Engineer: The target is the bacterial histidine biosynthesis bifunctional protein HisIE, possibly just one domain: MPTIVIDDRTKQVLMMAYVNEESFNLSLKTRQTWFWSRSRKELWHKGATSGNTQQIVSIDIDCDEDTLLMKVIPAGPACHTGHTSCFYRTILPVANEEE

The starting nanobody, numbered sequentially along its chain: QVQLQESGGGLVQAGGSLRLSCAASGRTSGTFGMGWFRQAPGKEREFVAAIYLSVDTTNYADSVKGRFTISRDNAKNTVYLQMNSLKPEDTAVYYCAARSFISSNRIKTYWGQGTQVTVSS

Backbone model:
């Protein structure tokens, strides 16, 4: 299941990853985000090595029941590049402006 | 493919108690949460209580904390809502819900038919 992660305090979208039944149950048990790496075919505890864990505040499901929204308190940057959010590269900027 | 059968609703005086039951049948593997919602006339359906079966954790709406207790019987696939110190404001149709993984990457919510709880003063 695609899963969107947002900062509960700032409402910033931090990242997207995938969740399966096993990673979901680990997320409930630990109250920290666990994902399923489809490419590596393994469970992934976000921040287990870096310390940049994500404390789960709530989990919502979308109207079609095929996408999760996790509201979290992050311990640090969500992106492995050190950015707060993985969504930091722009393809289409906000239309300006003065023109 | 989960069927839910609620029971235990009825009429009770304020300050009284009721115990609701919800029996789950069918393909209950993958069910990770069961709970209760309620809907009073003219209001939206609201969360009451839930139990998460894989971690045995419970959650309650603020309006029912300390008065209602959700529990389960693993042997019978049954969830109970013990409702104590009932108030007229608790009058509603109470719905059982179950959330299950229907595949490794899909969740589905199943609903019961509802049971009426009426609290008279």
């Amino acid at each position: 299941m695609p899963t969107i992660v947002i900062d509960d305090r700032t409402k910033q979208v931090l990242m997207m990853a995938y969740v399966n039944e096993e990673s979901f149950n680990l997320s409930l048990k630990t109250r920290q985000t666990w994902f399923w790496s489809r490419s590596r075919k393994e469970l992934w505890h976000k921040g287990a090595t870096s310390g940049n864990t994500q404390q789960i505040v709530s989990i919502d499901i979308d109207c079609d029941e095929d996408t999760l929204l996790m509201k979290v308190i992050p311990a640090g940057p969500a992106c492995h590049t050190g950015h707060t959010s993985c969504f930091y590269r722009t393809i289409l900027p906000v239309a300006n402006e003065e023109e | 493919q989960v069927q839910l059968q609620e029971s235990g609703g009825g009429l009770v005086q304020a300050g009284g108690s009721l115990r609701l039951s919800c029996a789950a049948s069918g393909r209950t593997s993958g069910t990770f949460g069961m709970g209760w919602f309620r809907q009073a006339p003219g209001k939206e359906r609201e969360f009451v209580a839930a139990i998460y079966l894989s971690v045995d954790t419970t959650n309650y709406a603020d309006s029912v904390k300390g008065r209602f207790t959700i529990s389960r019987d693993n042997a019978k696939n049954t969830v109970y809502l013990q409702m104590n110190s009932l108030k007229p404001e608790d009058t509603a149709v109470y719905y059982c819900a179950a959330r299950s993984f229907i595949s490794s990457n899909r969740i589905k919510t199943y609903w019961g038919q509802g049971t009426q709880v009426t609290v008279s003063s």

Analyst: Every structure and binding outcome here is computed, and nothing is measured.

Engineer: With the starting nanobody as the reference, is Ser54Arg+Thr109Arg an improvement?

Analyst: No, it's a predicted step backward. In the binder's CDR2, Ser54 grazes the target's Asn25 and Leu28, while Thr109 in CDR3 hydrogen-bonds to the target's Glu65 through both backbone and side chain. The new design has no reliable pose, perhaps because arginine cannot reproduce threonine's short-range bonding.

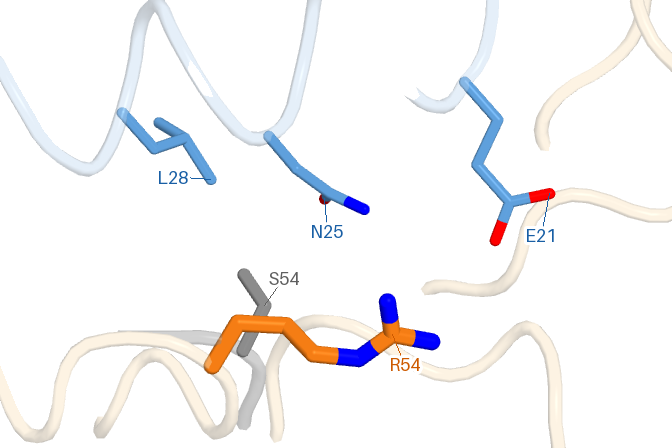
Ser54Arg near the target's Glu21, Asn25 and Leu28, with the old side chain gray, the new one orange and target residues blue. These views use one predicted model apiece and draw its polar contacts as dashes; the text counts only contacts that most of the models share.

Engineer: If we make Ser104Arg+Arg106Tyr in CDR3, do we lose affinity?

Analyst: Yes, predicted affinity falls. Arg104 keeps serine's backbone hydrogen bond to the target's Glu21 and adds a salt bridge to its Glu22. Tyr106 loses arginine's light touch on the target's Met1. These contacts don't explain the decline.

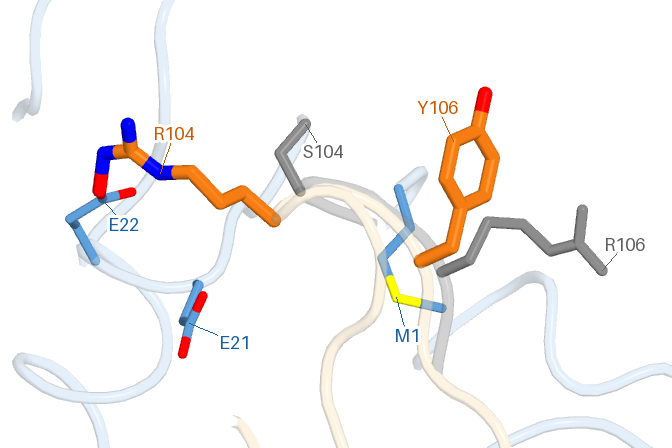
Ser104Arg+Arg106Tyr with the target's Met1, Glu21 and Glu22.

Engineer: How would you classify the effect of Val55Glu+Asn105Met on binding?

Analyst: Sharply decreased, in the prediction. The binder's Val55, in CDR2, rests against the target's Leu28 and Lys29, and Asn105 in CDR3 brushes its Met1. The design cannot be placed confidently. A charge beside leucine may be costly, but either edit could be responsible.

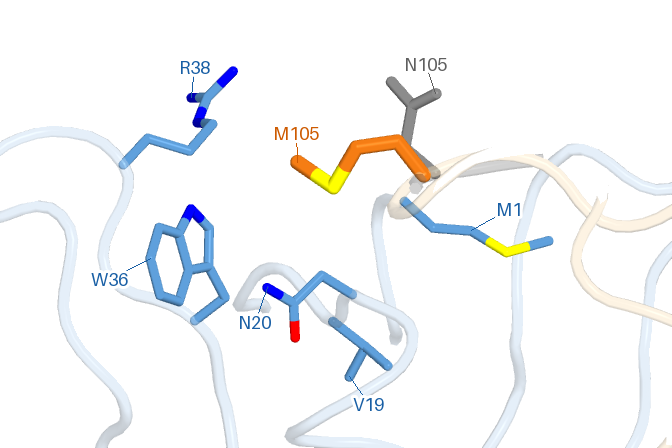
Asn105Met with the target's Met1, Val19, Asn20, Trp36 and Arg38.

Engineer: Does Ile107Thr+Lys108Ile in CDR3 damage binding?

Analyst: It does; modelled binding suffers badly. Ile107 nestles against the target's Met1 and Ile61, while Lys108 skims its Glu65. No dependable pose remains. Threonine probably offers that greasy patch too little hydrocarbon, and a positive charge near the glutamate also goes.

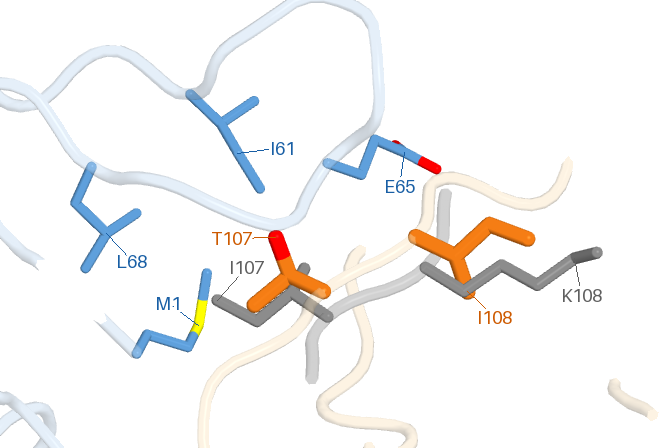
Ile107Thr+Lys108Ile, overlaid on the reference pose, with the target's Met1, Ile61, Glu65 and Leu68.

Engineer: Would swapping the reference for Gly30Lys+Phe32Ile improve our hit?

Analyst: No, it's a predicted setback. In CDR1, Gly30 just reaches the target's Glu21, and Phe32 lies against its Phe24. The new placement is uncertain. Lysine should suit a nearby glutamate, so losing the aromatic pairing seems the likelier cause.

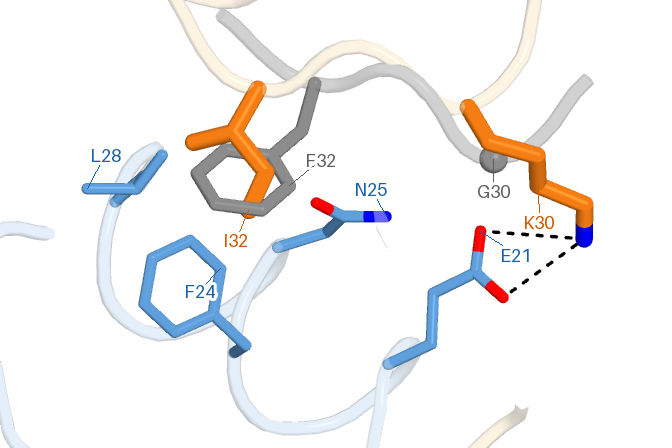
Gly30Lys+Phe32Ile with the target's Glu21, Phe24, Asn25 and Leu28.

Engineer: Does Phe101Leu+Arg106Glu make this a better binder?

Analyst: No, a much worse one by prediction, with no trustworthy pose. Phe101 in CDR3 covers the target's Asn20, Glu21 and Phe24, and leucine lacks its broad, flat face. Replacing Arg106, which only grazes the target's Met1, also brings negative charge toward an acidic surface.

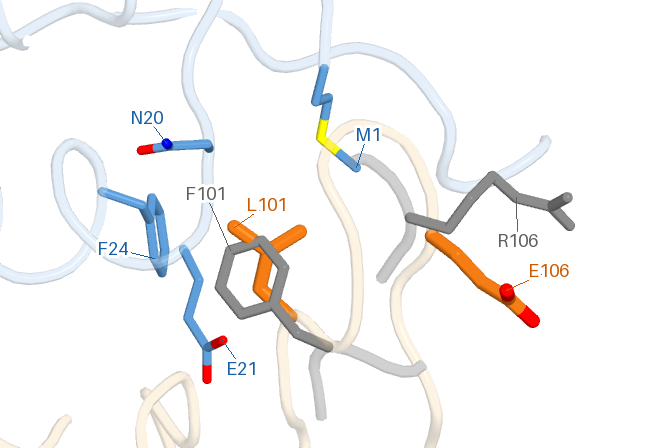
Phe101Leu+Arg106Glu with the target's Met1, Asn20, Glu21 and Phe24.

Engineer: Is Phe101Ile+Ile107Phe an improvement over the reference?

Analyst: No, it's a large predicted step backward. This alters the binder's contact with the target's Phe24 and its contact with Met1 and Ile61 together, leaving no clear pose. Both side chains stay hydrophobic, so shape probably matters, though we cannot say at which position.

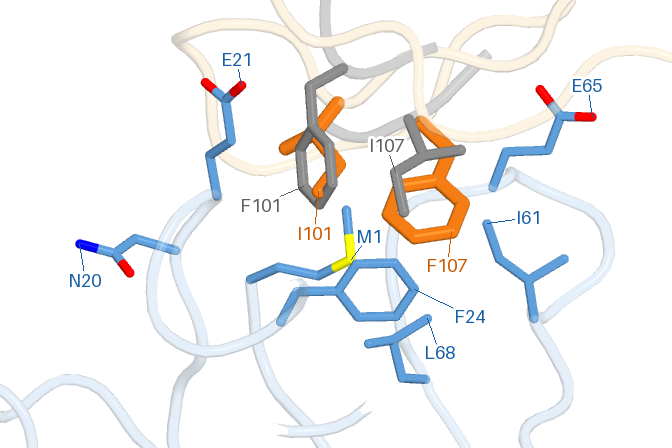
Phe101Ile+Ile107Phe with target residues including Met1, Glu21, Phe24 and Ile61.

Engineer: Do we lose affinity with Phe101Ala+Ile107His?

Analyst: Yes, computed affinity falls steeply, and the docking becomes uncertain. Alanine removes the ring that meets the target's Phe24, and histidine brings polar atoms to its Met1 and Ile61. Both plausibly weaken hydrophobic packing.

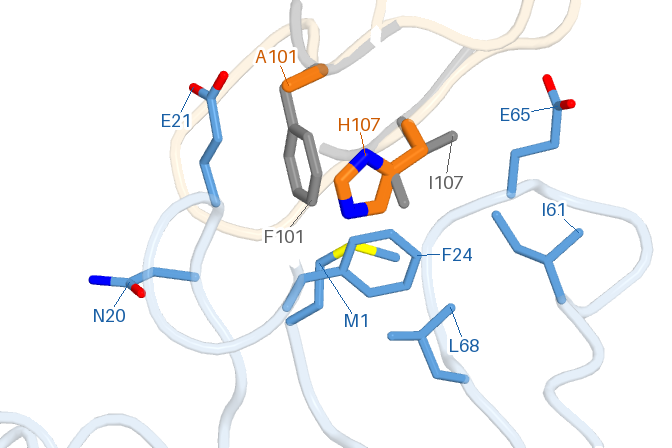
Phe101Ala+Ile107His, overlaid on the reference pose, with target residues including Met1, Phe24 and Ile61.

Engineer: Is binding increased, decreased or unchanged by Asn105Arg+Thr109Ile?

Analyst: Greatly decreased, as modelled, with no settled pose. Isoleucine resembles threonine in shape but lacks the hydroxyl that bonds to the target's Glu65. Arginine also adds bulk where the binder's Asn105 only brushes the target's Met1. Either may hurt.

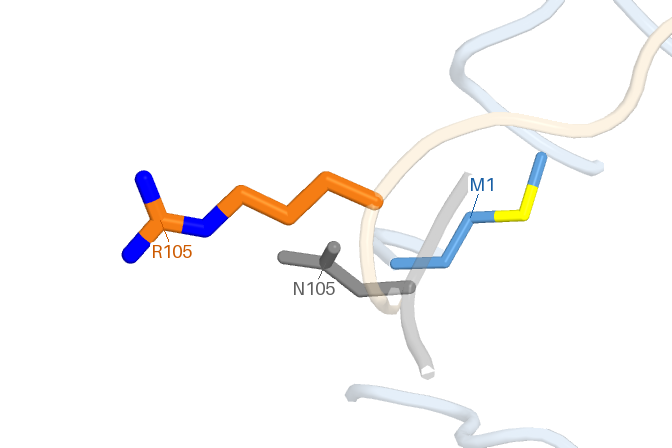
Asn105Arg with the target's Met1.

Engineer: Does Asn105Leu+Ile107Gln harm binding?

Analyst: It does; predicted binding suffers severely, and the complex is poorly defined. Glutamine puts a polar amide against the target's Met1 and Ile61, probably a poor match. Leucine at the binder's 105, also near that methionine, doesn't rescue the design.

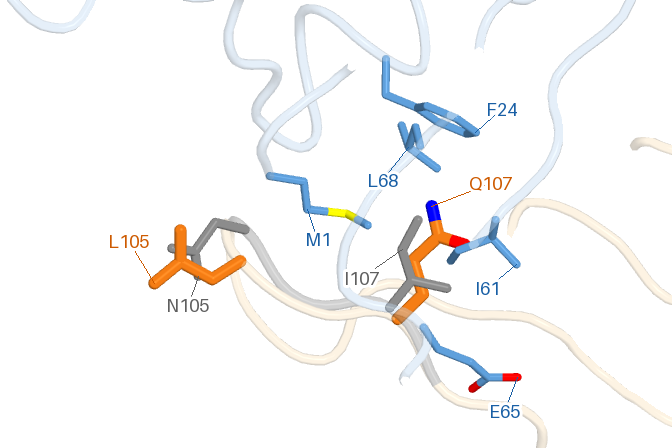
Asn105Leu+Ile107Gln with the target's Met1, Phe24, Ile61, Glu65 and Leu68.

Engineer: Would switching to Phe101His+Lys108Phe improve our hit?

Analyst: No, it's a major predicted setback, without a credible pose. Histidine keeps a ring for the target's Phe24, but a smaller, more polar one. The binder also loses its lysine near the target's Glu65, so the blame can't be assigned.

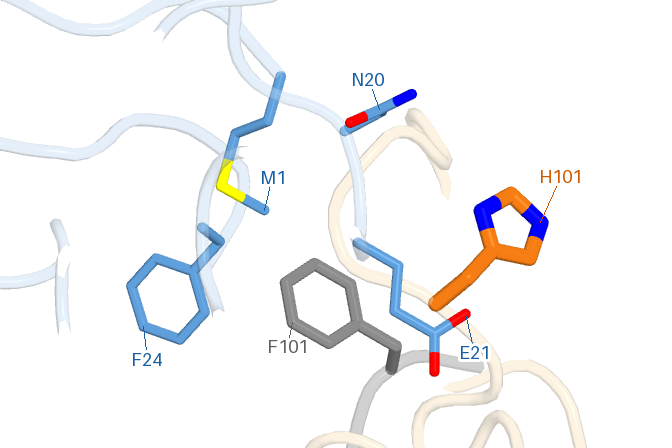
Phe101His with the target's Met1, Asn20, Glu21 and Phe24.

Engineer: Does Arg99Glu+Phe101Ile give a better binder?

Analyst: No, a far worse one is predicted, with no reliable placement. Arg99 in CDR3 makes no lasting target contact, though reversing its charge could matter. Every design that replaces the binder's Phe101 has fared badly, suggesting that its fit against the target's helix is important.

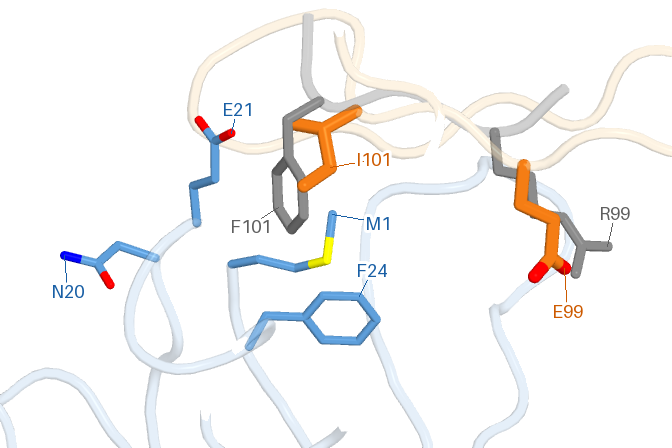
Arg99Glu+Phe101Ile with the target's Met1, Asn20, Glu21 and Phe24.

Engineer: Is Gly30Arg+Arg99Trp an improvement over the reference?

Analyst: Yes, a predicted improvement, and it becomes the reference. Arg30 forms a salt bridge with the target's Glu21, which glycine only grazed. The binder's Arg106 now leans on the target's Asp66, and its Ile107 reaches the target's Phe24. The bridge is an appealing explanation, but Trp99, despite making no stable target contact, might help shape CDR3.

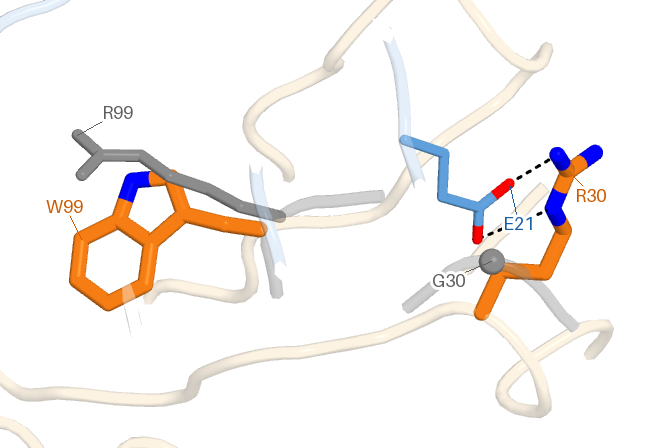
Gly30Arg+Arg99Trp with the target's Glu21.

Engineer: If we add Asn105Asp+Lys108Leu, do we lose affinity?

Analyst: Yes, predicted affinity falls. In this reference, the binder's Lys108 forms a salt bridge with the target's Glu65, which leucine merely brushes. Asp105 still skims the target's Met1 and Val19 but leaves Asn20, and the binder's Ile107 loses the target's Phe24. Weaker charge complementarity may be the cause.

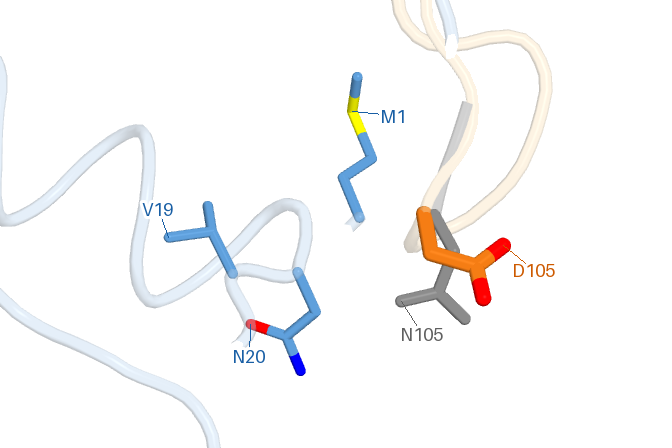
Asn105Asp with the target's Met1, Val19 and Asn20.

Engineer: How would you classify the effect of Lys108Gly+Thr109Arg?

Analyst: Modelled binding is strongly decreased. Both positions now only graze the target's Glu65, giving up the salt bridge and threonine's hydrogen bonds. The binder's Ile107 gains a backbone bond to that glutamate, but its Ser104 loses the one to the target's Glu21. A nearby positive charge apparently cannot replace well-placed bonds.

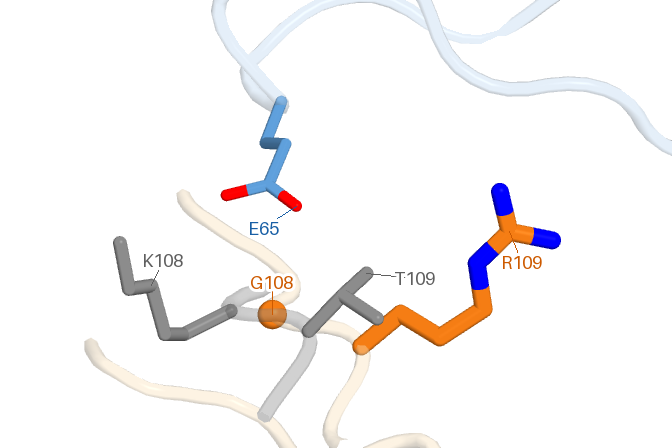
Lys108Gly+Thr109Arg with the target's Glu65.

Engineer: Does Asn59Gln+Ile107Phe damage binding?

Analyst: It doesn't; predicted binding improves, and this becomes the reference. Phe107 keeps isoleucine's contacts with the target's Met1, Phe24 and Ile61 and extends to Leu68, plausibly filling the patch better. In CDR2, Gln59 just reaches the target's Arg31, where asparagine had no lasting contact. The binder's Arg106 trades packing against the target's Asp66 for a hydrogen bond to the Glu65 backbone. Neither edit is isolated, but the earlier Ile107Phe loss may reflect its partner, Phe101Ile.

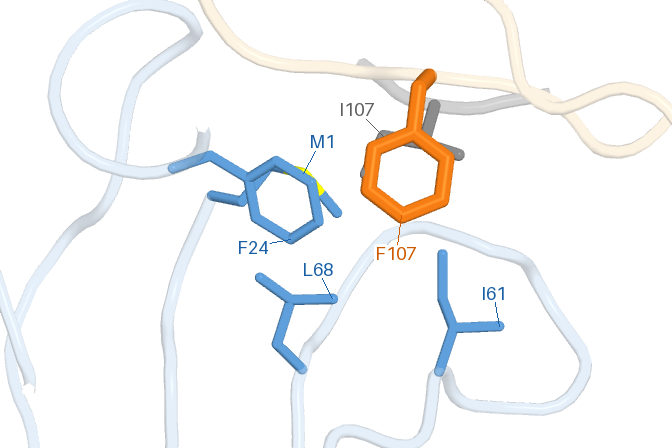
Ile107Phe with the target's Met1, Phe24, Ile61 and Leu68.

Engineer: Would swapping the reference for Arg30Ser+Gln59Asn improve our hit?

Analyst: No, it's a large predicted setback. Ser30 loses the salt bridge to the target's Glu21, although Asn59 hydrogen-bonds to its Arg31. The binder's Asn105 and Phe107 gain bonds to the target's Met1 and Glu65, respectively. However, its Phe32 leaves the target's Leu28, and its Ser104 and Arg106 lose their hydrogen bonds. The bridge may help hold the whole arrangement.

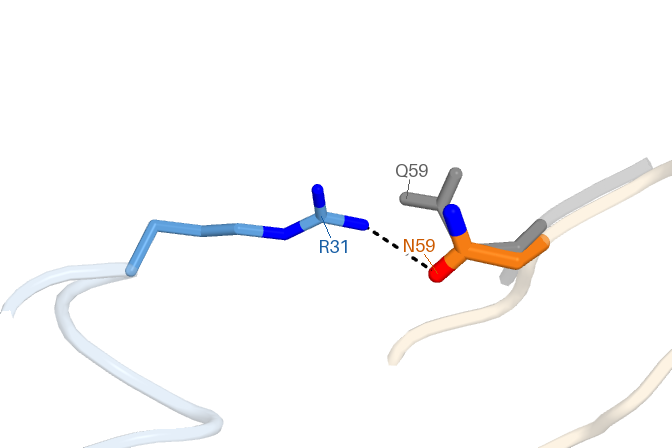
Gln59Asn with the target's Arg31.

Engineer: Does Arg30Ile+Asn105Arg make this a better binder?

Analyst: No, a worse one by prediction. Ile30 also loses the bridge, and the same contacts of the binder's Phe32, Ser104 and Arg106 disappear, despite new backbone bonds to the target's Met1 and Glu65. That repetition supports an anchoring role for Arg30. Arg105 also approaches the target's Arg38, where like charges may repel.

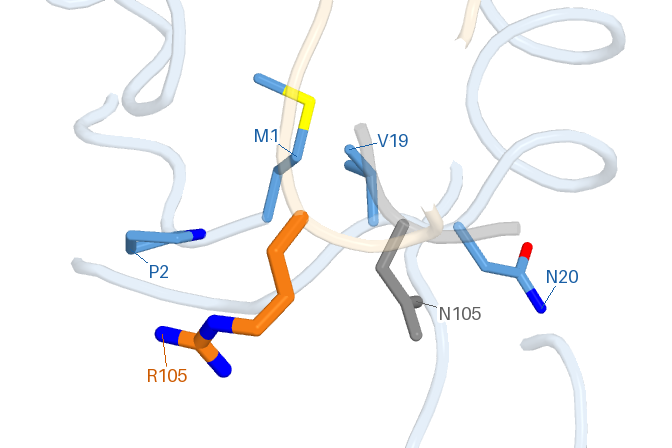
Asn105Arg with the target's Met1, Pro2, Val19 and Asn20.

Engineer: Is Tyr52Arg+Asn105Gly an improvement over the reference?

Analyst: No, it's a big predicted step backward, with no convincing pose. Tyr52 in CDR2 only brushes the target's Leu28, and the binder's Asn105 skims its Met1, Val19 and Asn20. Such light contacts don't explain the loss, though altered loop shape might.

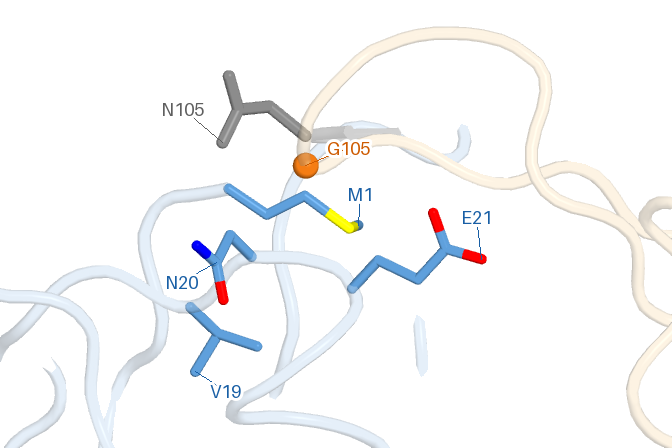
Asn105Gly, overlaid on the reference pose, with the target's Met1, Val19, Asn20 and Glu21.

Engineer: Which design is best overall?

Analyst: The one carrying Gly30Arg+Asn59Gln+Arg99Trp+Ile107Phe. It is predicted to bind far better than the start, with moderate confidence in its interface.

Its sequence is: QVQLQESGGGLVQAGGSLRLSCAASGRTSRTFGMGWFRQAPGKEREFVAAIYLSVDTTQYADSVKGRFTISRDNAKNTVYLQMNSLKPEDTAVYYCAAWSFISSNRFKTYWGQGTQVTVSS

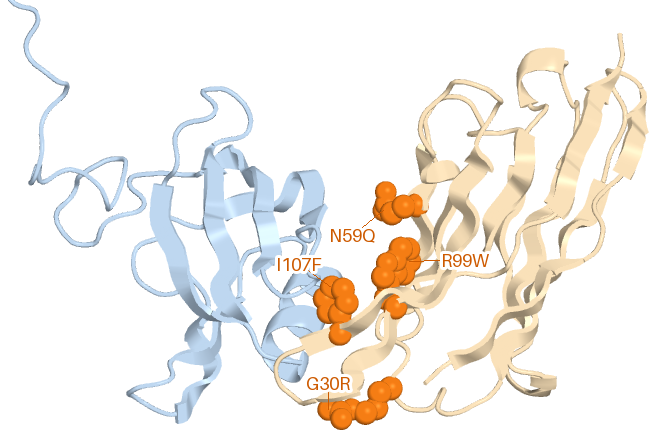
The whole final complex, with the target pale blue, the binder pale orange and side chains that differ from the start as orange spheres.

Engineer: What does this target want from a binder?

Analyst: The predictions favor hydrophobic packing around the target's Phe24, flanked by bonds to its glutamates. On the binder, that means phenylalanines at 32 and 101 against that ring, a large nonpolar side chain at 107 reaching the target's Met1, Ile61 and Leu68, and Val55 against its Leu28 and Lys29.

For the target's Glu21, they favor the binder's Arg30 and the backbone of Ser104. For its Glu65, they favor Thr109's hydroxyl and backbone, Lys108's charge and Arg106, which bonds to the target backbone at Asp64 and Glu65.

They disfavor replacing the binder's Phe101 or Asn105, putting polar side chains at 107, adding acidic residues, and giving up the bonds to either glutamate. Because every edit comes paired with another, these preferences remain inferences.